Researcher: What is the starting design, and how does it sit on its target?
The target, addiction module toxin RelE from an unclassified Nostoc: MYKIEFSPKAERAFSKLSELVREKITLKIDNLTFDPRPPGVKKLKGGKNQYRIRVENYRILYTIEDSILLILIVDLGDRKEIYKNM
The starting antibody Fv: VH: EVQLVESGAEVKKPGASVKVSCKASGYNFLLYYIHWVRQAPGQRLEWMGWITINIGKTKYSQKFQDRVTITRDTSASTAYMELSSLRSEDTAIYYCARMGGIVARILGGGSRDRHDYWGQGTLVTVSS VL: QSALTQPASVSGSPGQSITISCTGTSSDVGYIDSLSWFQQHPGKAPKLMLYDVSNRPSGVSSRFSGSKSGNTASLTISGLQAEDEADYYCSSLTDYMVLVFGGGTKLTVL

Here is the predicted structure of the unmutated complex.
Amino acid sequence: MYKIEFSPKAERAFSKLSELVREKITLKIDNLTFDPRPPGVKKLKGGKNQYRIRVENYRILYTIEDSILLILIVDLGDRKEIYKNM
Amino acid sequence: EVQLVESGAEVKKPGASVKVSCKASGYNFLLYYIHWVRQAPGQRLEWMGWITINIGKTKYSQKFQDRVTITRDTSASTAYMELSSLRSEDTAIYYCARMGGIVARILGGGSRDRHDYWGQGTLVTVSS
Amino acid sequence: QSALTQPASVSGSPGQSITISCTGTSSDVGYIDSLSWFQQHPGKAPKLMLYDVSNRPSGVSSRFSGSKSGNTASLTISGLQAEDEADYYCSSLTDYMVLVFGGGTKLTVL
């Protein structure tokens, strides 16, 4: 079972979500602890070992460190906002 | 309103199995965990395990892992707990509970994620 | 390990305030910050009284309040009433979503 950590950016983005959207995103992130590469995941280019999953119009960016069973949630937000600084 | 309705009381003999159902309504069943907890007469509340409804992953208490099976039927909005090889000490009230997940604990989720909702309890009596 | 420790019993007179403690071990990360309190009358399901240490669900009297210090959480009941006589449990979630319960405290109203 993987451990979850949030970047400060992801924490701030999460705090701005509506309650209903937070519920859906929370469940998707929780499920990563059991399957860090769920169906529909996309591995992003650029050599950062980053992955992206979708929840409606929202995207969740994260990294996986299998050797220590760690998932870092790097960013989350609306499609047009999340690809900044990639 | 969120409701969890459990199946009726059961009387079993030692060595039998029991399967308790927990019908959920008033929320999106797929978005939450269902936990099973029991309380024997005069005893503390005792966690048995949980299931993630949307993907069906389970975790069991070490005490029960050889005898408990937790399942769900998403089309019926129902979770199940089956306990096999019953003994007299398994006489207890069995509760299902809807609870929030790991992210809610880390970041403090919305009020829906923090409201624990419990079924009314199912008495299972194991007697010879 | 991972046990939550509560006193076996506490008592008070109507109108007084009482406090029930719940102490976790240092081995359980996040134990006290996610702690809930439940009230249970005989033959009834547990009722959530407080979550995340100090938050009251809708419909719970303001006479119930919560606090923490270090690894100890406290439930305080002010203006004690006869119907407050019940068992009280603290509970927390671990990093693996395991529910941990205290042993319970029997509150007697004299």

Modeller: All structures and binding outcomes here come from computation, with no experimental measurement. Numbering is sequential along each chain; binder residues are marked VH or VL, and unmarked ones are the target's.

CDR-H3 lays VH Ile102, Val103, Ile106 and Leu107 across a largely hydrophobic face that includes Ile4, Phe6, Phe14 and Ile29, and its backbone hydrogen-bonds to Asp30. CDR-H2 gathers around Asn31 and Phe34, CDR-H1 meets Glu23 and Leu27, and CDR-L3 touches Met1.

Researcher: What do VH Ile55→Thr and VH Leu107→Pro do together?

Modeller: They are predicted to weaken binding. Originally VH Ile55 rests against Asn31 and VH Leu107 against Phe6, Glu11 and Phe14, but this candidate has no reliable placement. Both mutations remove hydrophobic bulk, and proline also constrains the loop, so either could be responsible.

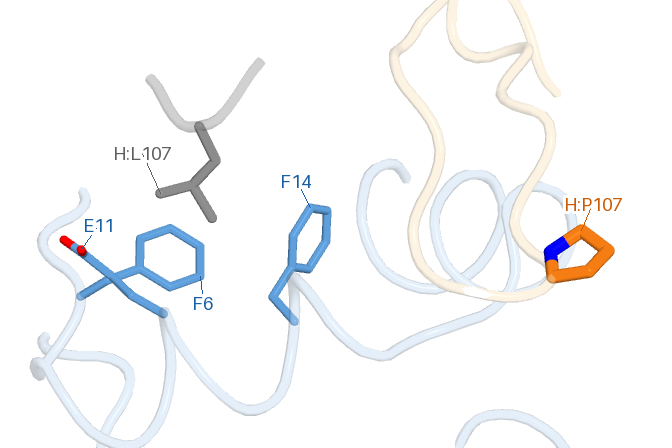
VH Leu107→Pro overlaid on the earlier pose near Phe6, Glu11 and Phe14, with the old side chain gray, the new orange and target residues blue. Dashes in these pictures mark polar contacts in a single prediction; the text follows the consensus of the predictions, so the two can differ.

Researcher: And VL Tyr96→Asp, in CDR-L3?

Modeller: The predicted effect is positive, making this the best design so far. Aspartate touches Met1 just as tyrosine does. Elsewhere, VH Leu31 gains contact with Glu23 and VH Ile102 with Ile4, while Glu23 loses both its hydrogen bond to VH Tyr32 and its unfavorable closeness to VH Asp113. The benefit may come from this resettling.

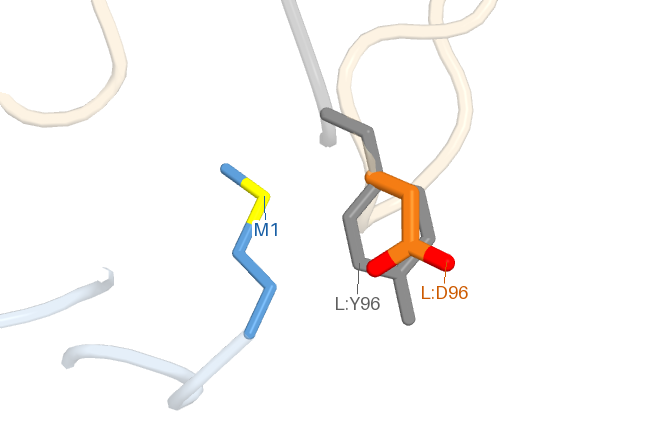
VL Tyr96→Asp beside the target's Met1.

Researcher: With that carried forward, what about VH Gly101→Arg and VH Ile102→Asn?

Modeller: The pair is predicted to be strongly deleterious. The glycine only grazes Asp30, while the isoleucine lies against Met1, Ile4 and Thr33; once both change, no dependable pose emerges. Arginine may crowd the loop, or polar asparagine may suit those neighbors poorly.

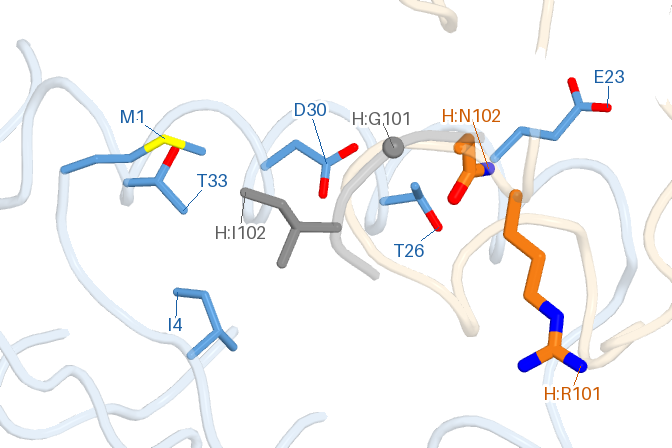
VH Gly101→Arg and Ile102→Asn overlaid on the earlier pose, with Met1, Ile4, Asp30 and Thr33.

Researcher: How does VL Asp95→Glu fare?

Modeller: It is predicted to be neutral and is not kept. Either acid merely brushes Met1 and Lys3, so the extra length seems to add nothing.

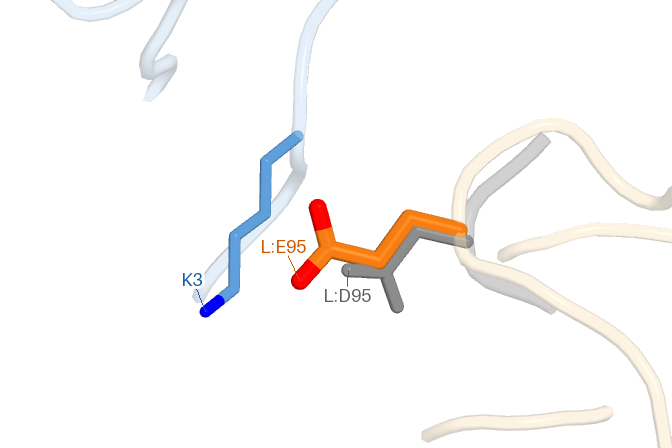
VL Asp95→Glu near the target's Lys3.

Researcher: What about VH Thr52→Ala with VH Ile102→Pro?

Modeller: Together they are predicted to strengthen binding greatly, and both enter the best design so far. Alanine preserves threonine's contact with Phe34. Proline gives up Met1, Ile4 and a backbone hydrogen bond to Asp30, having no amide hydrogen to donate, and nestles against Asp30 and Thr33. Its ring may hold CDR-H3 in a useful shape, though the two mutations cannot be credited separately.

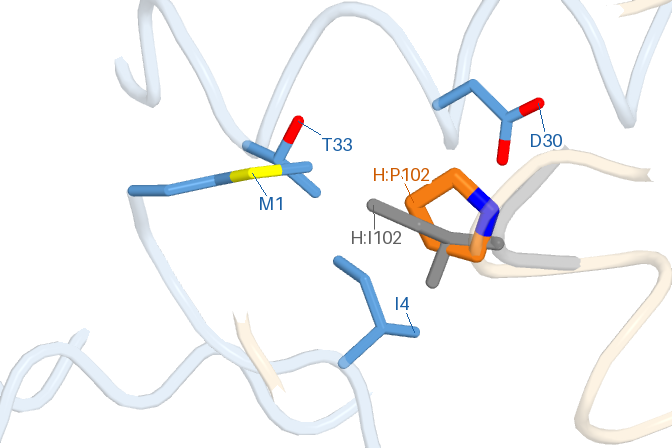
VH Ile102→Pro with Met1, Ile4, Asp30 and Thr33.

Researcher: And VH Tyr33→Leu with VH Val103→Met?

Modeller: The predicted effect is strongly negative. Leucine loses tyrosine's contact with Met1, and VL Asp96 also leaves Met1, although VL Asp95 gains a salt bridge to Lys3. Methionine keeps valine's partners, Phe6, Phe14, Thr26, Ile29 and Asp30. The cause could be less cover over Met1 or a poorer fit for the longer side chain.

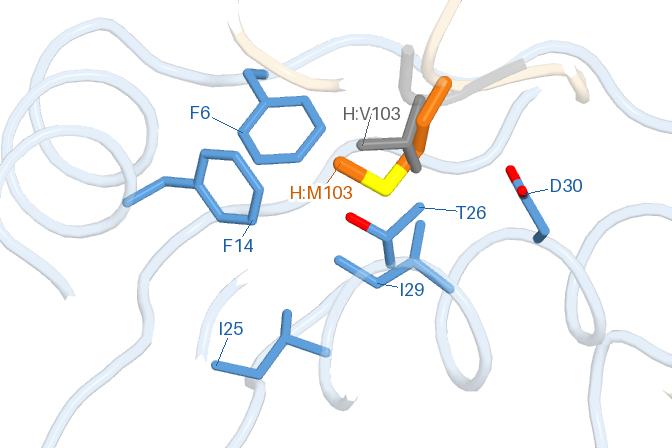
VH Val103→Met among Phe6, Phe14, Thr26, Ile29 and Asp30.

Researcher: What happens with VH Lys57→Arg and VH Pro102→Ile?

Modeller: Binding is predicted to weaken sharply. Arginine lies on Phe34 as lysine does. Isoleucine, however, only skims Met1, Ile4, Asp30 and Thr33, and neighboring VH Val103 loses its packing and backbone hydrogen bond with Asp30. That suggests proline helps seat the loop, though arginine may share the blame.

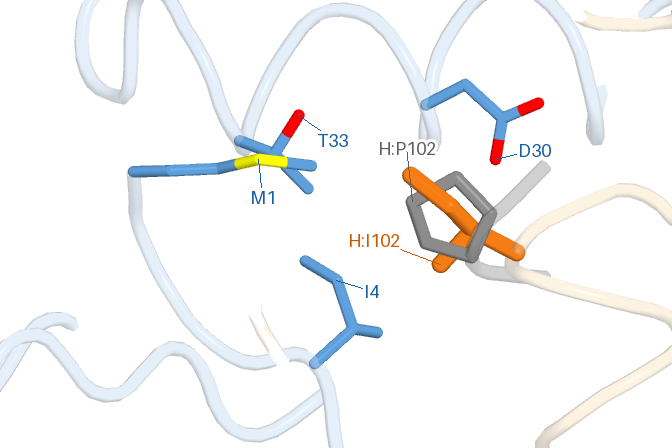
VH Pro102→Ile with Met1, Ile4, Asp30 and Thr33.

Researcher: And VH Pro102→Glu with VL Asp95→Asn?

Modeller: This candidate is predicted to be deleterious. Glutamate contacts Ile4 and Thr33 and restores a backbone hydrogen bond to Asp30, but brings a negative charge near that acid. Asparagine loosens the contact VL Asp95 now has with Lys3. New contacts, from VH Tyr33 to Phe34 and from VL Asp96 to the Met1 backbone, apparently do not compensate.

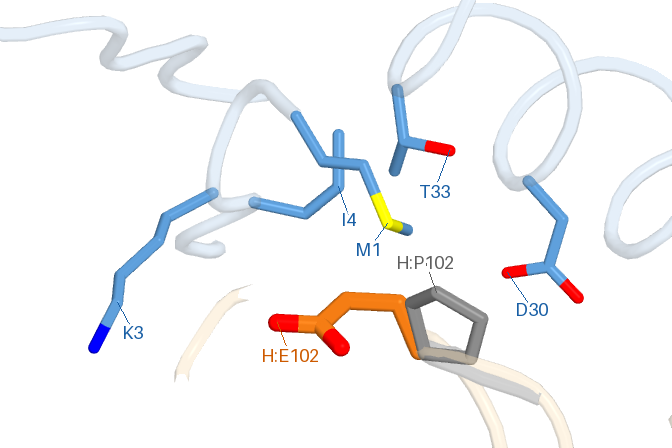
VH Pro102→Glu with Met1, Lys3, Ile4, Asp30 and Thr33.

Researcher: What does VH Lys57→Trp do alone?

Modeller: It is predicted to weaken binding. Both side chains lean on Phe34, so the contacts leave the loss unexplained. A large aromatic ring is no automatic improvement beside phenylalanine.

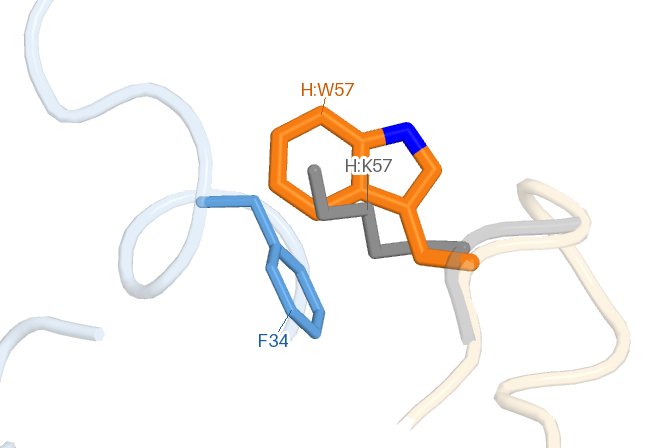
VH Lys57→Trp beside the target's Phe34.

Researcher: How about VL Asp95→Glu with VL Met97→Trp?

Modeller: The predicted effect is negligible, and neither is kept. Glutamate drifts from Lys3, while tryptophan takes over methionine's contact with Met1. This edge of the interface seems tolerant.

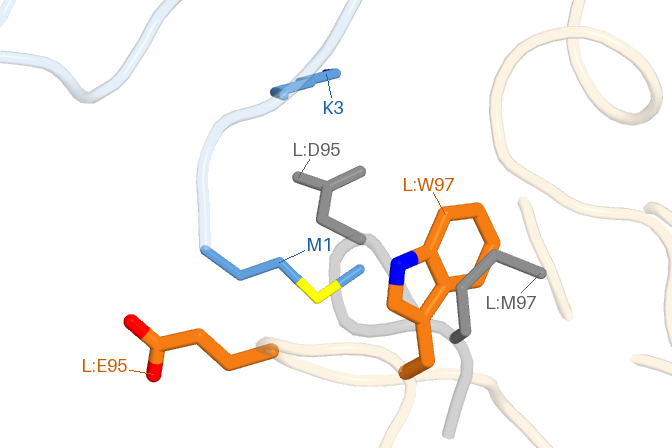
VL Asp95→Glu and Met97→Trp near Met1 and Lys3.

Researcher: And VH Lys57→Tyr with VH Gly101→His?

Modeller: They are predicted to be highly deleterious. The lysine meets Phe34 and the glycine sits lightly by Asp30, whereas the candidate cannot be placed with confidence. As with arginine at VH 101, the loop may lack room for a side chain, but each replacement comes with another mutation.

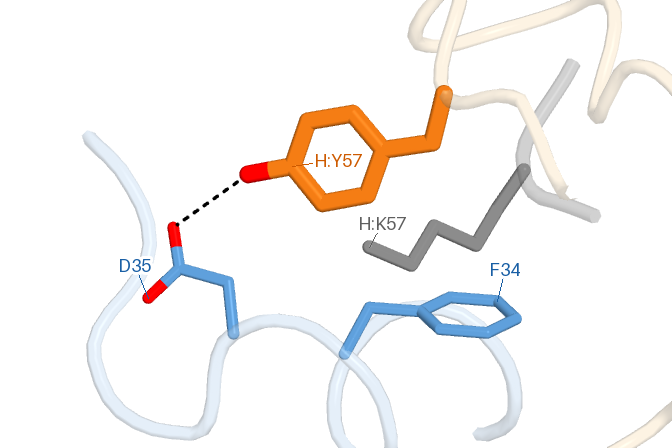
VH Lys57→Tyr near the target's Phe34 and Asp35.

Researcher: What of VH Asn54→Gln with VH Lys57→Ile?

Modeller: Predicted binding is essentially unchanged, so the best design so far stands. Glutamine stays against Leu27 and trades asparagine's hydrogen bond to Asn31 for one to the Leu27 backbone. Isoleucine still covers Phe34, and VH Ile55 gains contact with Asn31. A positive charge at VH 57 therefore looks dispensable, at least in this pairing.

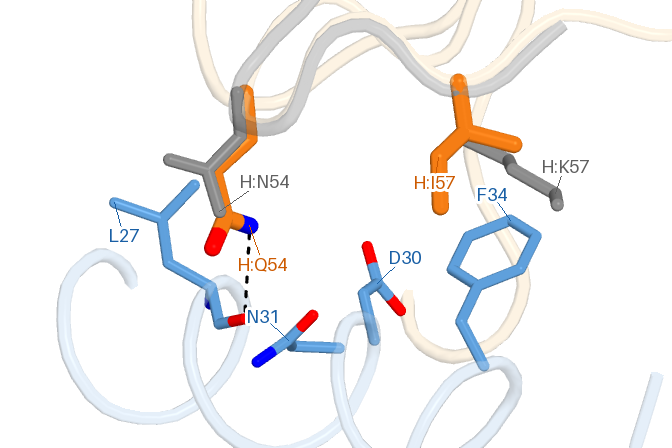
VH Asn54→Gln and Lys57→Ile with Leu27, Asp30, Asn31 and Phe34.

Researcher: What does VH Ile106→Pro do?

Modeller: It is predicted to weaken binding severely. Isoleucine rests on the strand residues Ile4 and Phe6; with proline there is no trustworthy pose. Proline probably distorts this stretch of CDR-H3.

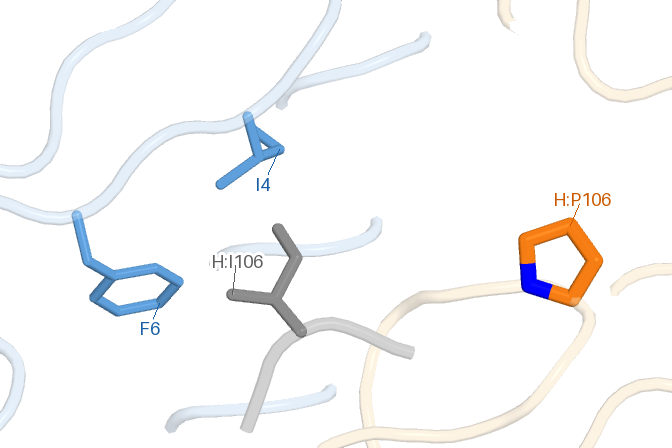
VH Ile106→Pro overlaid on the earlier pose beside Ile4 and Phe6.

Researcher: And VH Val103→Arg with VH Ile106→Tyr?

Modeller: The predicted effect is heavily negative. The binder shifts, and arginine abandons valine's hydrophobic site, only just reaching Lys3. Tyrosine keeps Ile4 and Phe6, adds Ile29 and hydrogen-bonds to Asp30, but VH Pro102 comes away from Asp30 and Thr33. A long, charged side chain likely suits valine's site poorly, and tyrosine's bulk may contribute.

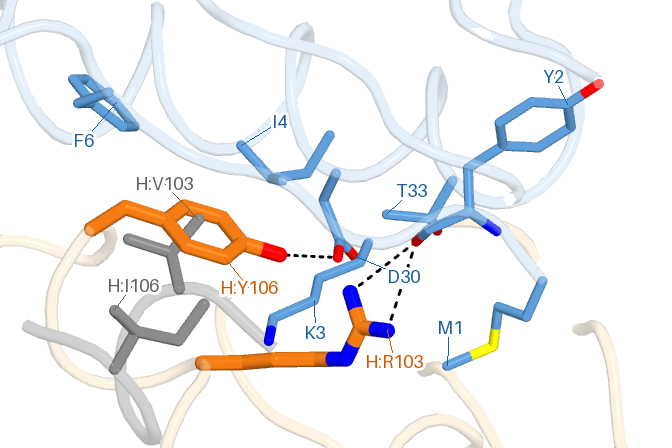
VH Val103→Arg and Ile106→Tyr, with the old binder overlaid on the new pose near Lys3, Ile4, Phe6 and Asp30.

Researcher: How about VL Asn55→Lys, in CDR-L2?

Modeller: It is predicted to be neutral and is left out. Neither residue makes lasting contact with the target.

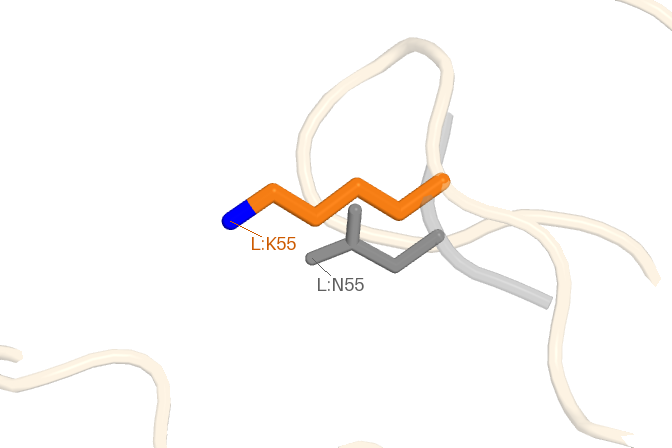
VL Asn55→Lys, with no target residue near enough to draw.

Researcher: And VH Pro102→Ile with VH Gly110→Ser?

Modeller: A large weakening of binding is predicted. Isoleucine reaches Met1, Ile4 and Thr33, but both it and VH Val103 lack the earlier packing against Asp30. Serine loses glycine's faint contact with Glu19 and Arg22. Both candidates that restore isoleucine loosen the hold on Asp30, which points toward proline's importance without isolating it.

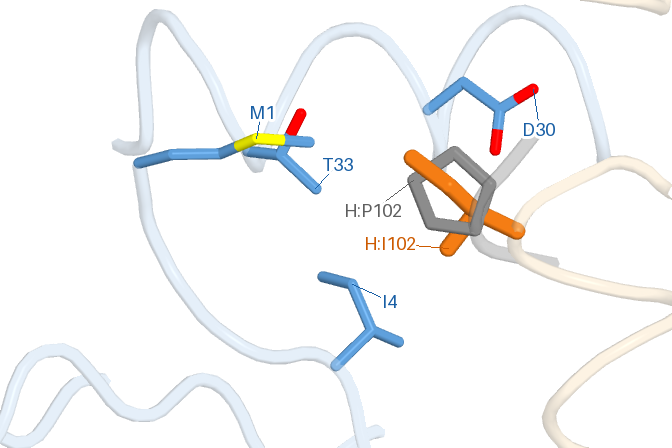
VH Pro102→Ile shown against Met1, Ile4, Asp30 and Thr33.

Researcher: What about VH Asn54→Ser with VH Ile106→Val?

Modeller: The pair is predicted to be beneficial and is kept. Serine retains the hydrogen bond to Asn31 while releasing Leu27, and valine touches Ile4 and Phe6 more lightly than isoleucine. Smaller side chains might let the loops settle more easily, but the contacts do not establish the cause.

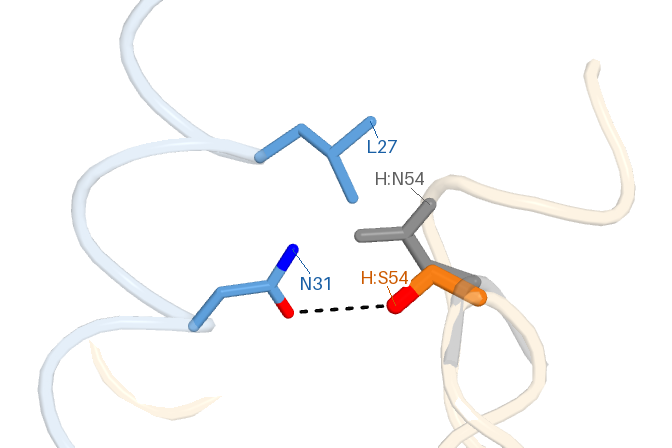
VH Asn54→Ser beside Leu27 and Asn31.

Researcher: Which design is best overall?

Modeller: That one, carrying VH Thr52→Ala, Asn54→Ser, Ile102→Pro and Ile106→Val, plus VL Tyr96→Asp. It is predicted to bind much more strongly than the start, with a confidently modelled interface.
Its sequence: VH: EVQLVESGAEVKKPGASVKVSCKASGYNFLLYYIHWVRQAPGQRLEWMGWIAISIGKTKYSQKFQDRVTITRDTSASTAYMELSSLRSEDTAIYYCARMGGPVARVLGGGSRDRHDYWGQGTLVTVSS VL: QSALTQPASVSGSPGQSITISCTGTSSDVGYIDSLSWFQQHPGKAPKLMLYDVSNRPSGVSSRFSGSKSGNTASLTISGLQAEDEADYYCSSLTDDMVLVFGGGTKLTVL

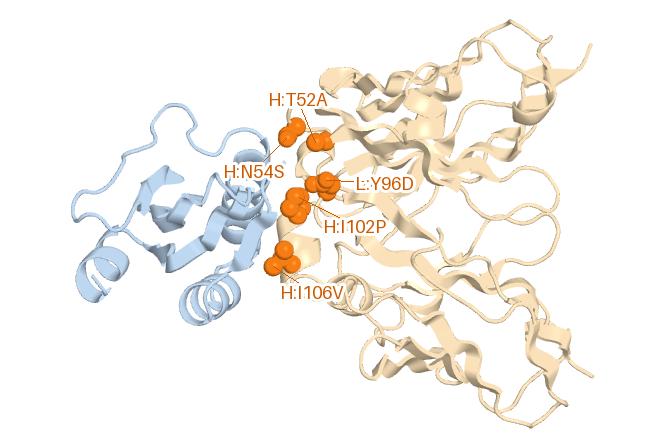
The final complex, with the target pale blue, the binder pale orange and side chains that differ from the start as orange spheres.

Researcher: So what does this target want from a binder?

Modeller: The predictions favor a compact, hydrophobic CDR-H3: valine at VH 103 among Phe6, Phe14, Thr26 and Ile29, with its backbone bonded to Asp30; proline at VH 102 against Asp30 and Thr33; leucine at VH 107 over Phe6 and Phe14; and a modest branched residue at VH 106.

They also favor surrounding Phe34 with VH Trp50, Ala52, Ile55 and Lys57, offering Asn31 a small polar partner at VH 54, and covering Glu23 and Leu27 with VH Leu31. Near Met1, aspartate is preferred to tyrosine at VL 96, while VL 95 and 97 allow some variation.

They disfavor proline at VH 106 and tryptophan at VH 57. On the less certain evidence of paired mutations, they also argue against replacing VH Gly101, Pro102 or Leu107, and against long or charged side chains at VH 103.